Target, a LuxR family transcriptional regulator from Bellilinea: MKMELTHRERQIMELLCEGKTHHQIALDLKISPKTVESYLTRLYRKLGVHNRSSAVAVYCVEMNRKEF

Starting nanobody, numbered sequentially along its chain: QVQLVESGGGSVQAGGSLRLSCAASGSTDDIVAVGWFRQAPGKEREGVAALYIVFSNTYYANSVKGRFTVSLDNAKNTVYLQMNSLKPEDTALYYCAAMERYSSDFLNPKYYDYWGQGTQVTVSA

The predicted pose of the binder on its target:
């Protein structure tokens, strides 16, 4: 049941939080856009969401926000 | 489909402890959260404790905070509820539940897709 994010998956989520496109993420990480899509499919499944905007809401706002 | 089987219920005196277990089987890779719920006779089912698996975030009802601990043994596909300092008001049928699709309201039974049959916990004064 436990499905923690890998290091690469966290890198991709951080870039999504910055508003980057799949193409920009591919360039930043030196991987193909197809590989980025594969990571996103696994990421969405692990988060329990079905699209980018939900993934961003969960990761960037609800779970990864810093309290100060 | 996911099957959930609770165990570990029983009778204990106030101040005692019990550990509930919930064995999960089937398509467990799609489960994103697990929760413990309870229902006393004539009352609505209420959330007790929950775990959002990917971040290991835990959530507790105010009435059990500091006394109950939810945890997961992923190797065994088993969820635990450690219940310490038990009180008579903890007497209820306890259910394990699993969530497939994210909801921020982790203690709301409405958002849970699979349910166990329940295990009885009885706390005497």
């Amino acid at each position: 049941m436990k499905m923690e994010l890998t290091h690469r998956e966290r890198q991709i989520m951080e870039l999504l939080c910055e508003g980057k496109t799949h193409h920009q993420i591919a360039l930043d990480l030196k991987i193909s856009p197809k590989t980025v899509e594969s990571y996103l499919t696994r990421l969405y499944r692990k988060l329990g969401v079905h699209n980018r905007s939900s993934a961003v809401a969960v990761y960037c706002v609800e779970m990864n926000r810093k309290e100060f | 489909q996911v099957q959930l089987v609770e165990s570990g219920g029983g009778s204990v005196q106030a101040g005692g402890s019990l550990r509930l277990s919930c064995a999960a089987s089937g398509s467990t890779d799609d489960i994103v959260a697990v929760g413990w719920f309870r229902q006393a006779p004539g009352k609505e089912r209420e959330g007790v404790a929950a775990l959002y698996i990917v971040f290991s975030n835990t959530y507790y009802a105010n009435s059990v905070k500091g006394r109950f601990t939810v945890s997961l043994d992923n190797a065994k596909n088993t969820v635990y509820l450690q219940m310490n300092s038990l009180k008579p008001e903890d007497t209820a049928l306890y259910y394990c539940a699993a969530m497939e699709r994210y909801s921020s309201d982790f203690l709301n039974p409405k958002y849970y897709d699979y349910w166990g049959q329940g295990t009885q916990v009885t706390v005497s004064a």

All structures here are computed, and every outcome is a prediction drawn from the modelled interface rather than a measurement.

## Candidate 1

With Y52L/I53L/S104N, predicted binding is greatly reduced from the starting design. No reliable pose emerges, so we can only reason from the original contacts. In CDR2, Tyr52 hydrogen-bonds to the backbone of target Leu47 and rests against target Val58 and Met63. Leucine lacks both the ring and the hydroxyl. This is a plausible cause, though Ile53, beside target Met1 and Lys2, and the peripheral Ser104 change too.

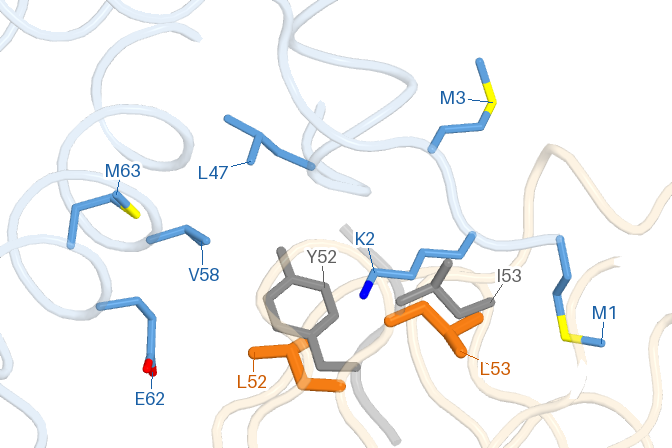
Y52L and I53L near target Met1, Lys2, Leu47, Val58 and Met63, with old side chains gray, new ones orange and target residues blue. In every panel, a dashed line is a polar contact in that particular model; the discussion ignores those that don't recur across predictions.

## Candidate 2

N57K/S104K improves predicted binding and becomes the running best. The contacts do not explain the gain: before and after, position 57 in CDR2 only grazes target Met63, and position 104 in CDR3 only grazes target Glu62. Added positive charge near that glutamate may help, but the two lysines cannot be judged separately.

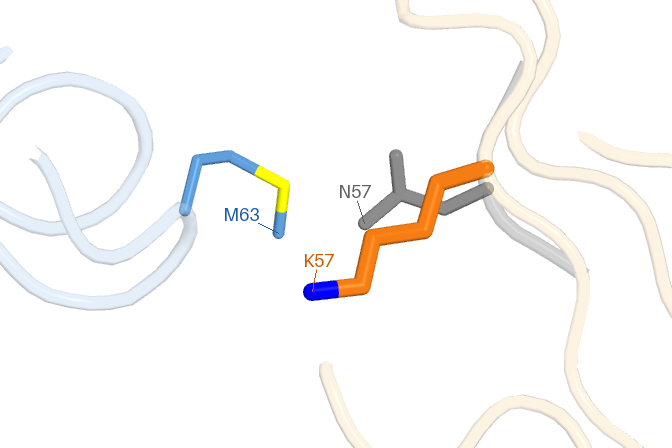
N57K beside target Met63.

## Candidate 3

Predicted affinity decreases with Y52H/Y59K. His52 still meets target Met63 but gives up the hydrogen bond to Leu47 and the contact with Val58, probably because the smaller ring cannot span the same distance. The binder's new Lys59 reaches target Phe68, and its Asp30 gains a salt bridge to target Lys2, yet these additions do not compensate.

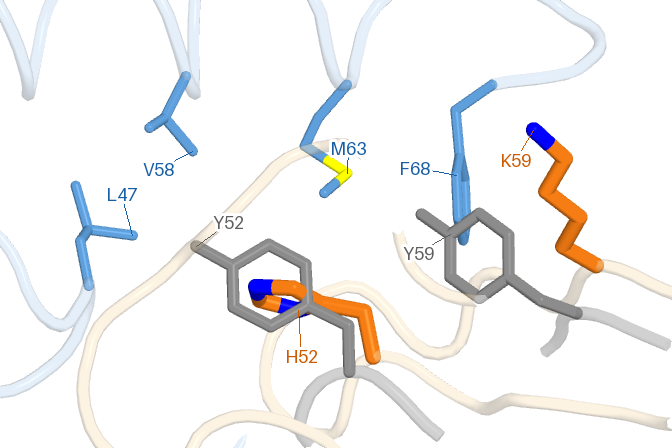
Y52H and Y59K with target Leu47, Val58, Met63 and Phe68.

## Candidate 4

D29E/Y52F/F55L also reduces predicted binding. Phe52 lies against target Val58 and Glu62, but has no hydroxyl to offer the Leu47 backbone. Leu55 loses the contact Phe55 made with target Leu47 while picking up Leu5 and Glu62, and Glu29 stays marginal. The binder's Asp30 also switches its salt bridge from target Arg45 to Lys2. An aromatic ring alone may not suffice at 52, although the other mutations cloud that inference.

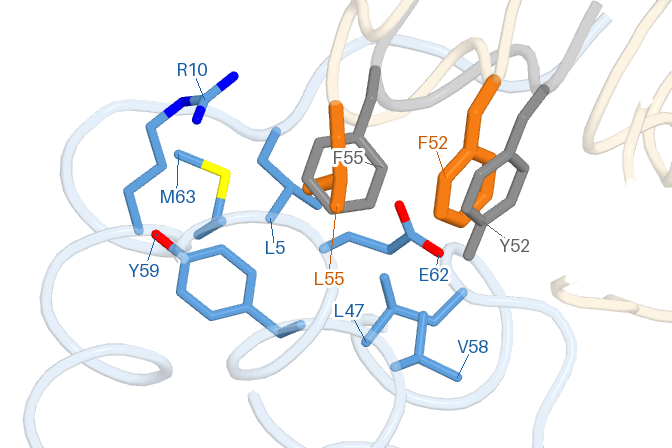
Y52F and F55L among target Leu5, Leu47, Val58, Tyr59, Glu62 and Met63.

## Candidate 5

For I53E/V54M, predicted affinity falls sharply and the complex cannot be modelled with confidence. In the running best, these CDR2 residues cover the target's N-terminus, Ile53 on Met1 and Val54 on Met3, Glu4 and Leu5. Placing a charge against methionine could be costly, as could fitting a longer side chain at 54.

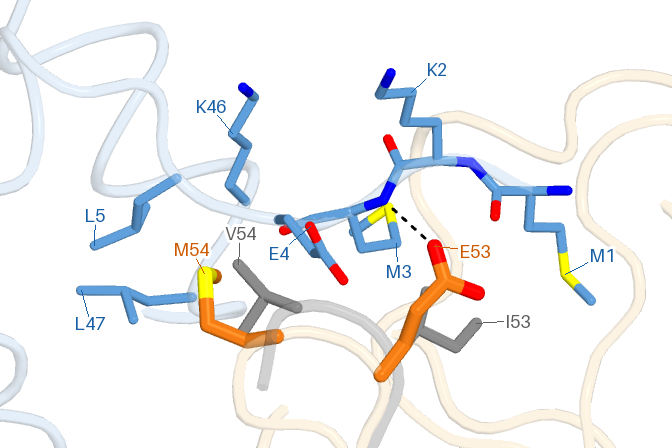
I53E and V54M with target residues Met1 through Leu5, Lys46 and Leu47.

## Candidate 6

Y52V/R101K brings a large reduction in predicted binding, again without a dependable pose. Lysine retains the charge of Arg101, which lies against target His50 from CDR3. Valine is the more drastic substitution, too short to reproduce the reach of Tyr52 to target Leu47, Val58 and Met63, and so it is the likelier cause.

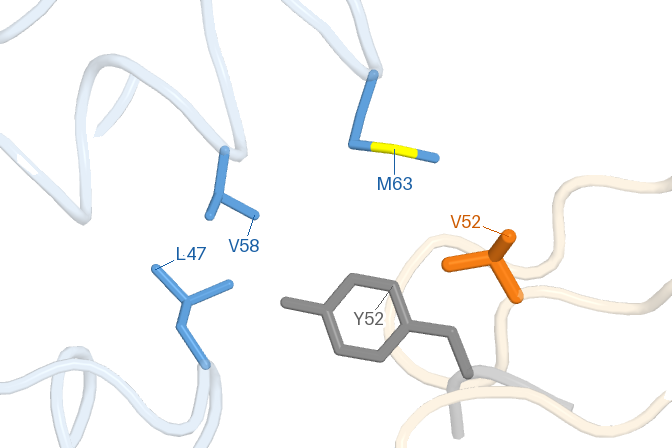
Y52V with target Leu47, Val58 and Met63.

## Candidate 7

The CDR1 mutations D29R/D30F/I31V leave predicted binding about unchanged, and the running best stands. Phe30 rests against target Arg45, replacing the salt bridge from Asp30, while Arg29 brings a like charge close to the same arginine. Val31 keeps the contact Ile31 had with target Met1. The salt bridge seems replaceable, perhaps because an aromatic ring is also a reasonable partner for arginine.

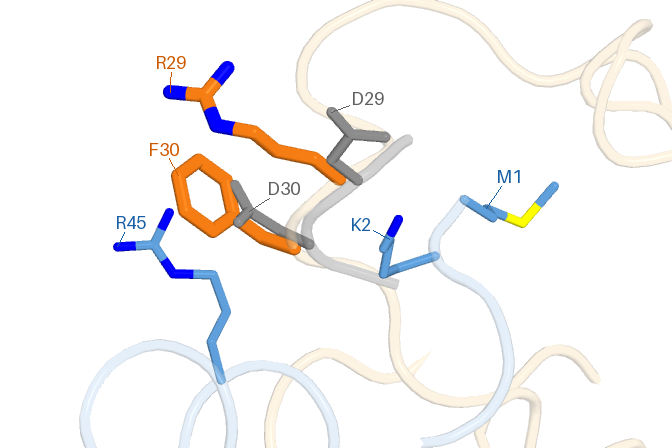
D29R and D30F near target Met1, Lys2 and Arg45.

## Candidate 8

Predicted affinity decreases steeply with V32W/I53L/R101W, and no credible pose is found. Val32 in CDR1 normally sits against target Gly48, and Arg101 against target His50. A glycine lets the binder approach the backbone closely, so there may be no room for tryptophan here. The contribution of Leu53, at the position facing target Met1, cannot be separated out.

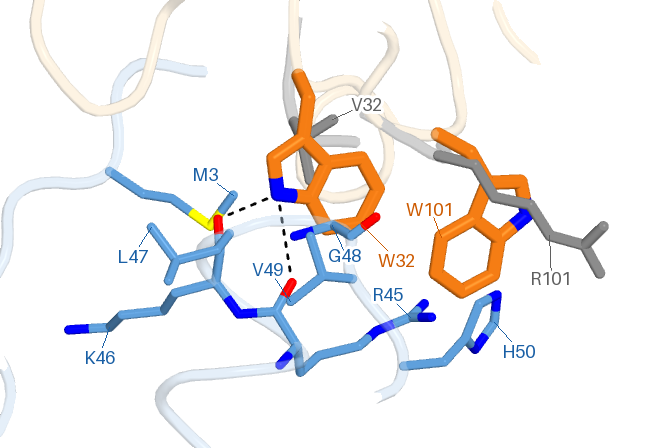
V32W and R101W along the target stretch from Arg45 to His50.

## Candidate 9

T28V/V32W/Y52V greatly reduces predicted binding. This time there is a pose, but it has shifted. Trp32 lies on target Lys2 and Leu47 instead of Gly48, Val52 merely brushes target Glu62, and Val28 forms a backbone hydrogen bond with target Met1. The binder loses contacts with target Arg45, Glu4 and His50. Adding bulk at 32 while removing it at 52 probably spoils the original fit.

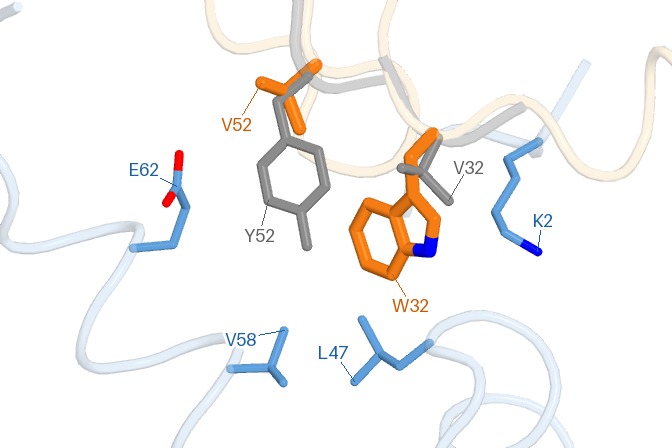
V32W and Y52V with target Lys2, Leu47, Val58 and Glu62, the old binder laid onto the new pose.

## Candidate 10

With T28Q/D29S, predicted binding is essentially unchanged, so neither mutation is kept. Gln28 touches target Met1 as Thr28 did, and Ser29, like the aspartate before it, only skims target Lys2 and Arg45. This edge of CDR1 appears to accept different polar side chains.

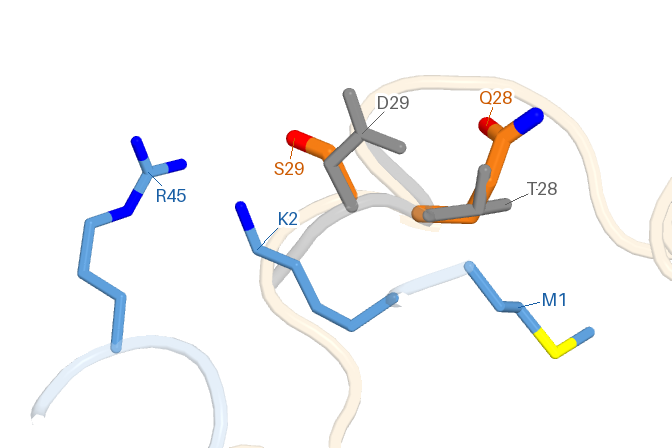
T28Q and D29S near target Met1, Lys2 and Arg45.

## Candidate 11

I53V/F55I causes a large decrease in predicted affinity, leaving the pose uncertain. Valine shortens the side chain facing target Met1, and isoleucine replaces a ring that lay against target Leu47, Tyr59 and Met63. Both mutations preserve hydrophobicity, so shape may be the problem. Isoleucine branches next to the backbone, which could be awkward at this point in CDR2.

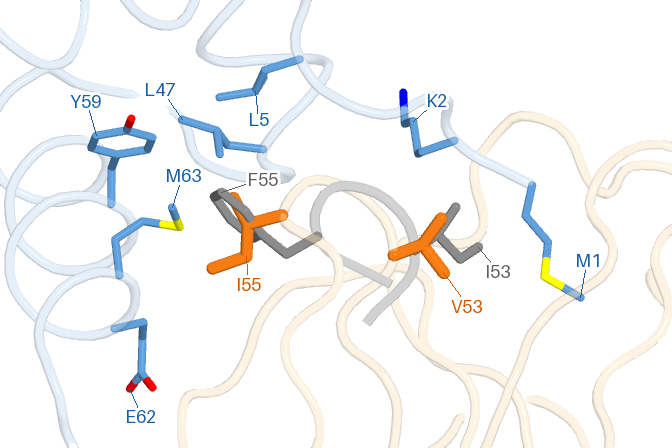
I53V and F55I with target Met1, Leu47, Tyr59 and Met63.

## Candidate 12

Predicted binding is reduced by I31W/V54L. Trp31 contacts target Met1, just as Ile31 did. Leu54 retains target Glu4 and Leu5 but exchanges Met3 for Leu47. The contacts show no obvious defect, although it may be that the longer side chain at 54 seats the loop less well.

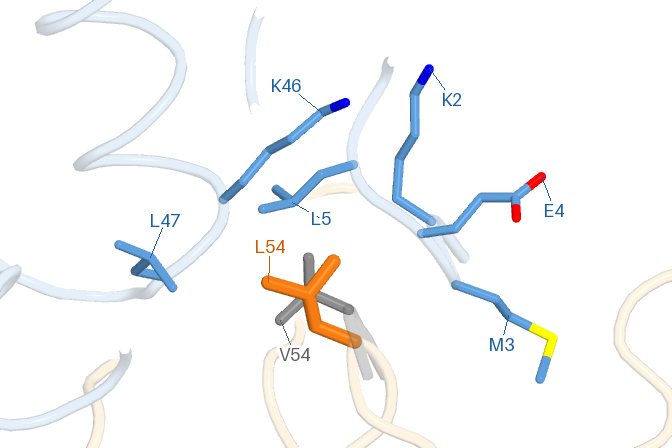
V54L among target Met3, Glu4, Leu5 and Leu47.

## Candidate 13

With D30N/V54F, predicted affinity drops heavily and no trustworthy pose remains. Asn30 cannot form the salt bridge to target Arg45, but candidate 7 lost that bridge at no net cost. Suspicion therefore falls on Phe54, whose rigid ring must fit where valine nestled against target Met3, Glu4 and Leu5.

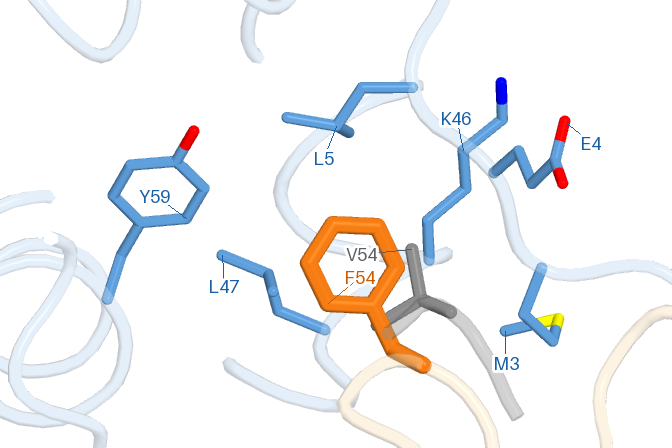
V54F with target Met3, Glu4, Leu5, Lys46 and Leu47.

## Candidate 14

D30F/V54M/R101I reduces predicted binding. Phe30 lies along target Arg45 and Lys46, Ile101 largely withdraws from target His50, and Met54 trades target Glu4 for Leu47. The binder's Glu100 gains a salt bridge to Arg45, but its unmutated Tyr52 loses both target Val58 and the hydrogen bond to Leu47. One reading is that extra bulk at 54 displaces its CDR2 neighbors.

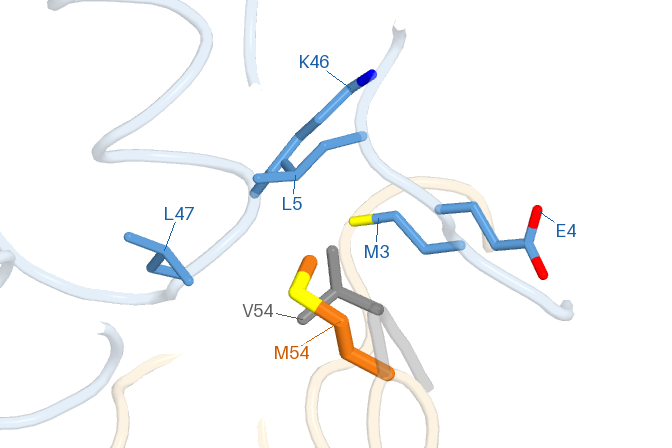
V54M among target Met3, Glu4, Leu5 and Leu47.

## Candidate 15

Predicted affinity increases with I53L/F55N/R101E, and this becomes the running best. Glu101 stays against target His50 and adds a hydrogen bond, for which a carboxylate is well suited. Leu53 maintains the contact with target Met1. Asn55 keeps only target Met63, while the binder's Val54 now reaches Leu47 and Met63. Despite the binder's Tyr102 losing its hydrogen bond to target Glu62, the balance is favorable.

The new bond to His50 is an attractive explanation, though it is not isolated. Leu53 is evidently tolerated, which suggests that its companion mutations caused the losses in candidates 1 and 8.

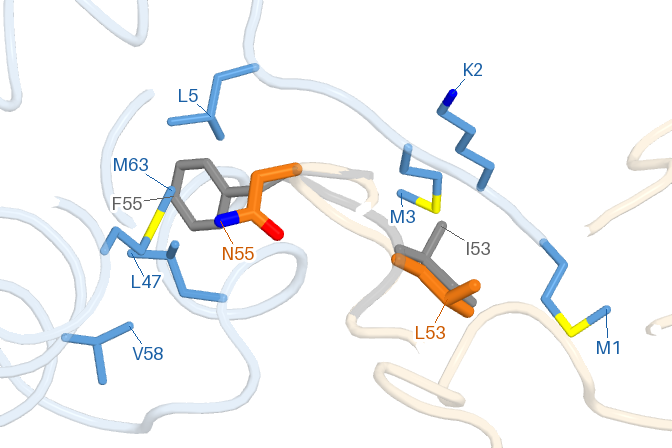
I53L and F55N with target Met1, Leu5, Leu47 and Met63.

## Candidate 16

Relative to this new running best, N55G/K57N reduces predicted binding. Gly55 has no side chain to lay against target Met63 as Asn55 did. Reverting Lys57 removes a positive charge that was loosely near target Arg65 and Glu67. Lost contact, a more flexible loop or weaker attraction to the glutamate could each contribute.

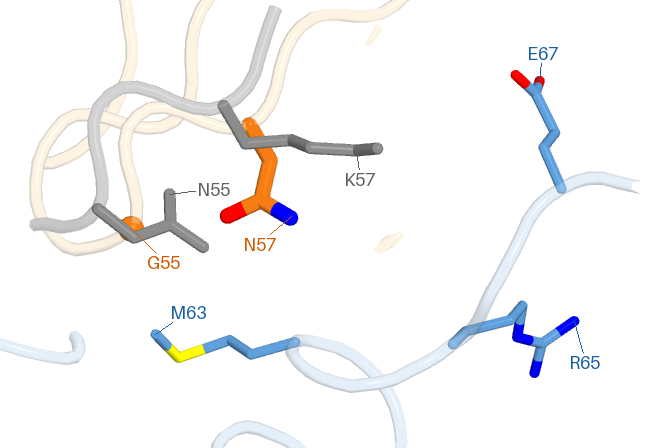
N55G and K57N near target Met63, Arg65 and Glu67.

## Candidate 17

D29S/N55V lowers predicted affinity substantially. Ser29 remains at the fringe near target Arg45, and Val55 still touches target Met63, although the binder's Val54 no longer does. These small changes hardly explain so large a loss. Since D29S was part of the neutral candidate 10, Val55 is the stronger suspect. Like isoleucine in candidate 11, it branches beside the backbone and may restrict the loop's shape.

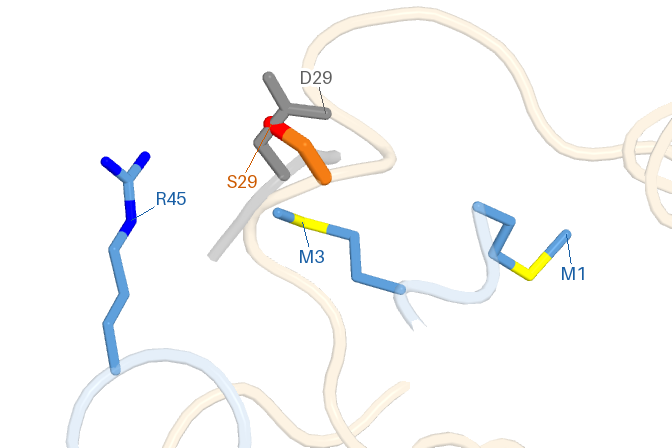
D29S near target Met1, Met3 and Arg45.

## Candidate 18

With A33S/V34M in CDR1, predicted binding is improved, and both mutations are kept. Val34 scarcely reached target Met1 in the running best, whereas the longer, flexible Met34 settles against it. Position 33 makes no stable target contact as either alanine or serine. Elsewhere the binder gains contacts with target Met1, Lys2 and Glu4 and loses some with Leu47 and Met63. Better enclosure of Met1 probably helps, though an indirect effect of Ser33 is possible.

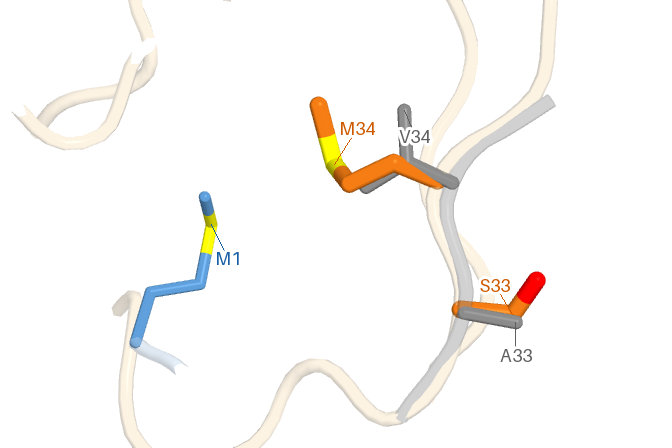
A33S and V34M with target Met1.

## What the target asks of a binder

Candidate 18 is the best design overall. It carries A33S/V34M/I53L/F55N/N57K/R101E/S104K, its interface is confidently modelled, and its predicted binding is greatly improved over the start.

Final sequence: QVQLVESGGGSVQAGGSLRLSCAASGSTDDIVSMGWFRQAPGKEREGVAALYLVNSKTYYANSVKGRFTVSLDNAKNTVYLQMNSLKPEDTALYYCAAMEEYSKDFLNPKYYDYWGQGTQVTVSA

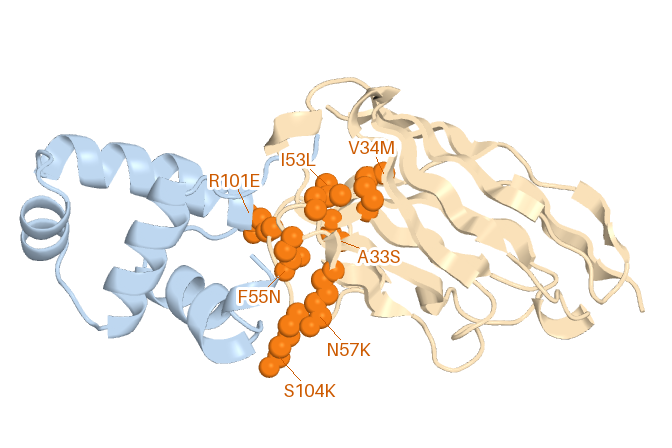
The final complex, with the target pale blue, the binder pale orange and side chains that differ from the start shown as orange spheres.

The predictions favor keeping tyrosine at binder position 52, where it combines a hydrogen bond to the backbone of target Leu47 with nonpolar contacts to Val58 and Met63. Every candidate that replaces it fares worse, though each carries other mutations. The binder's Tyr102, never mutated, shares that patch and in the final model hydrogen-bonds to target Gly48 and Glu62.

Compact valines are favored at 32, against target Gly48, and at 54, against target Glu4 and Leu5. Around target Met1, the preference is for nonpolar side chains with enough reach, such as Met34 and Leu53. Among polar positions, the predictions favor Glu101 facing target His50, Asn55 within CDR2, and Lys57, which forms a salt bridge to target Glu67 in the final model. Lys104 accompanies a gain but has no clear role, and positions 28 to 31 appear comparatively permissive.

Mutations to avoid, judging from these combinations, are replacement of Tyr52, tryptophan at 32, larger residues at 54, and probably glutamate at 53 and valine or isoleucine at 55.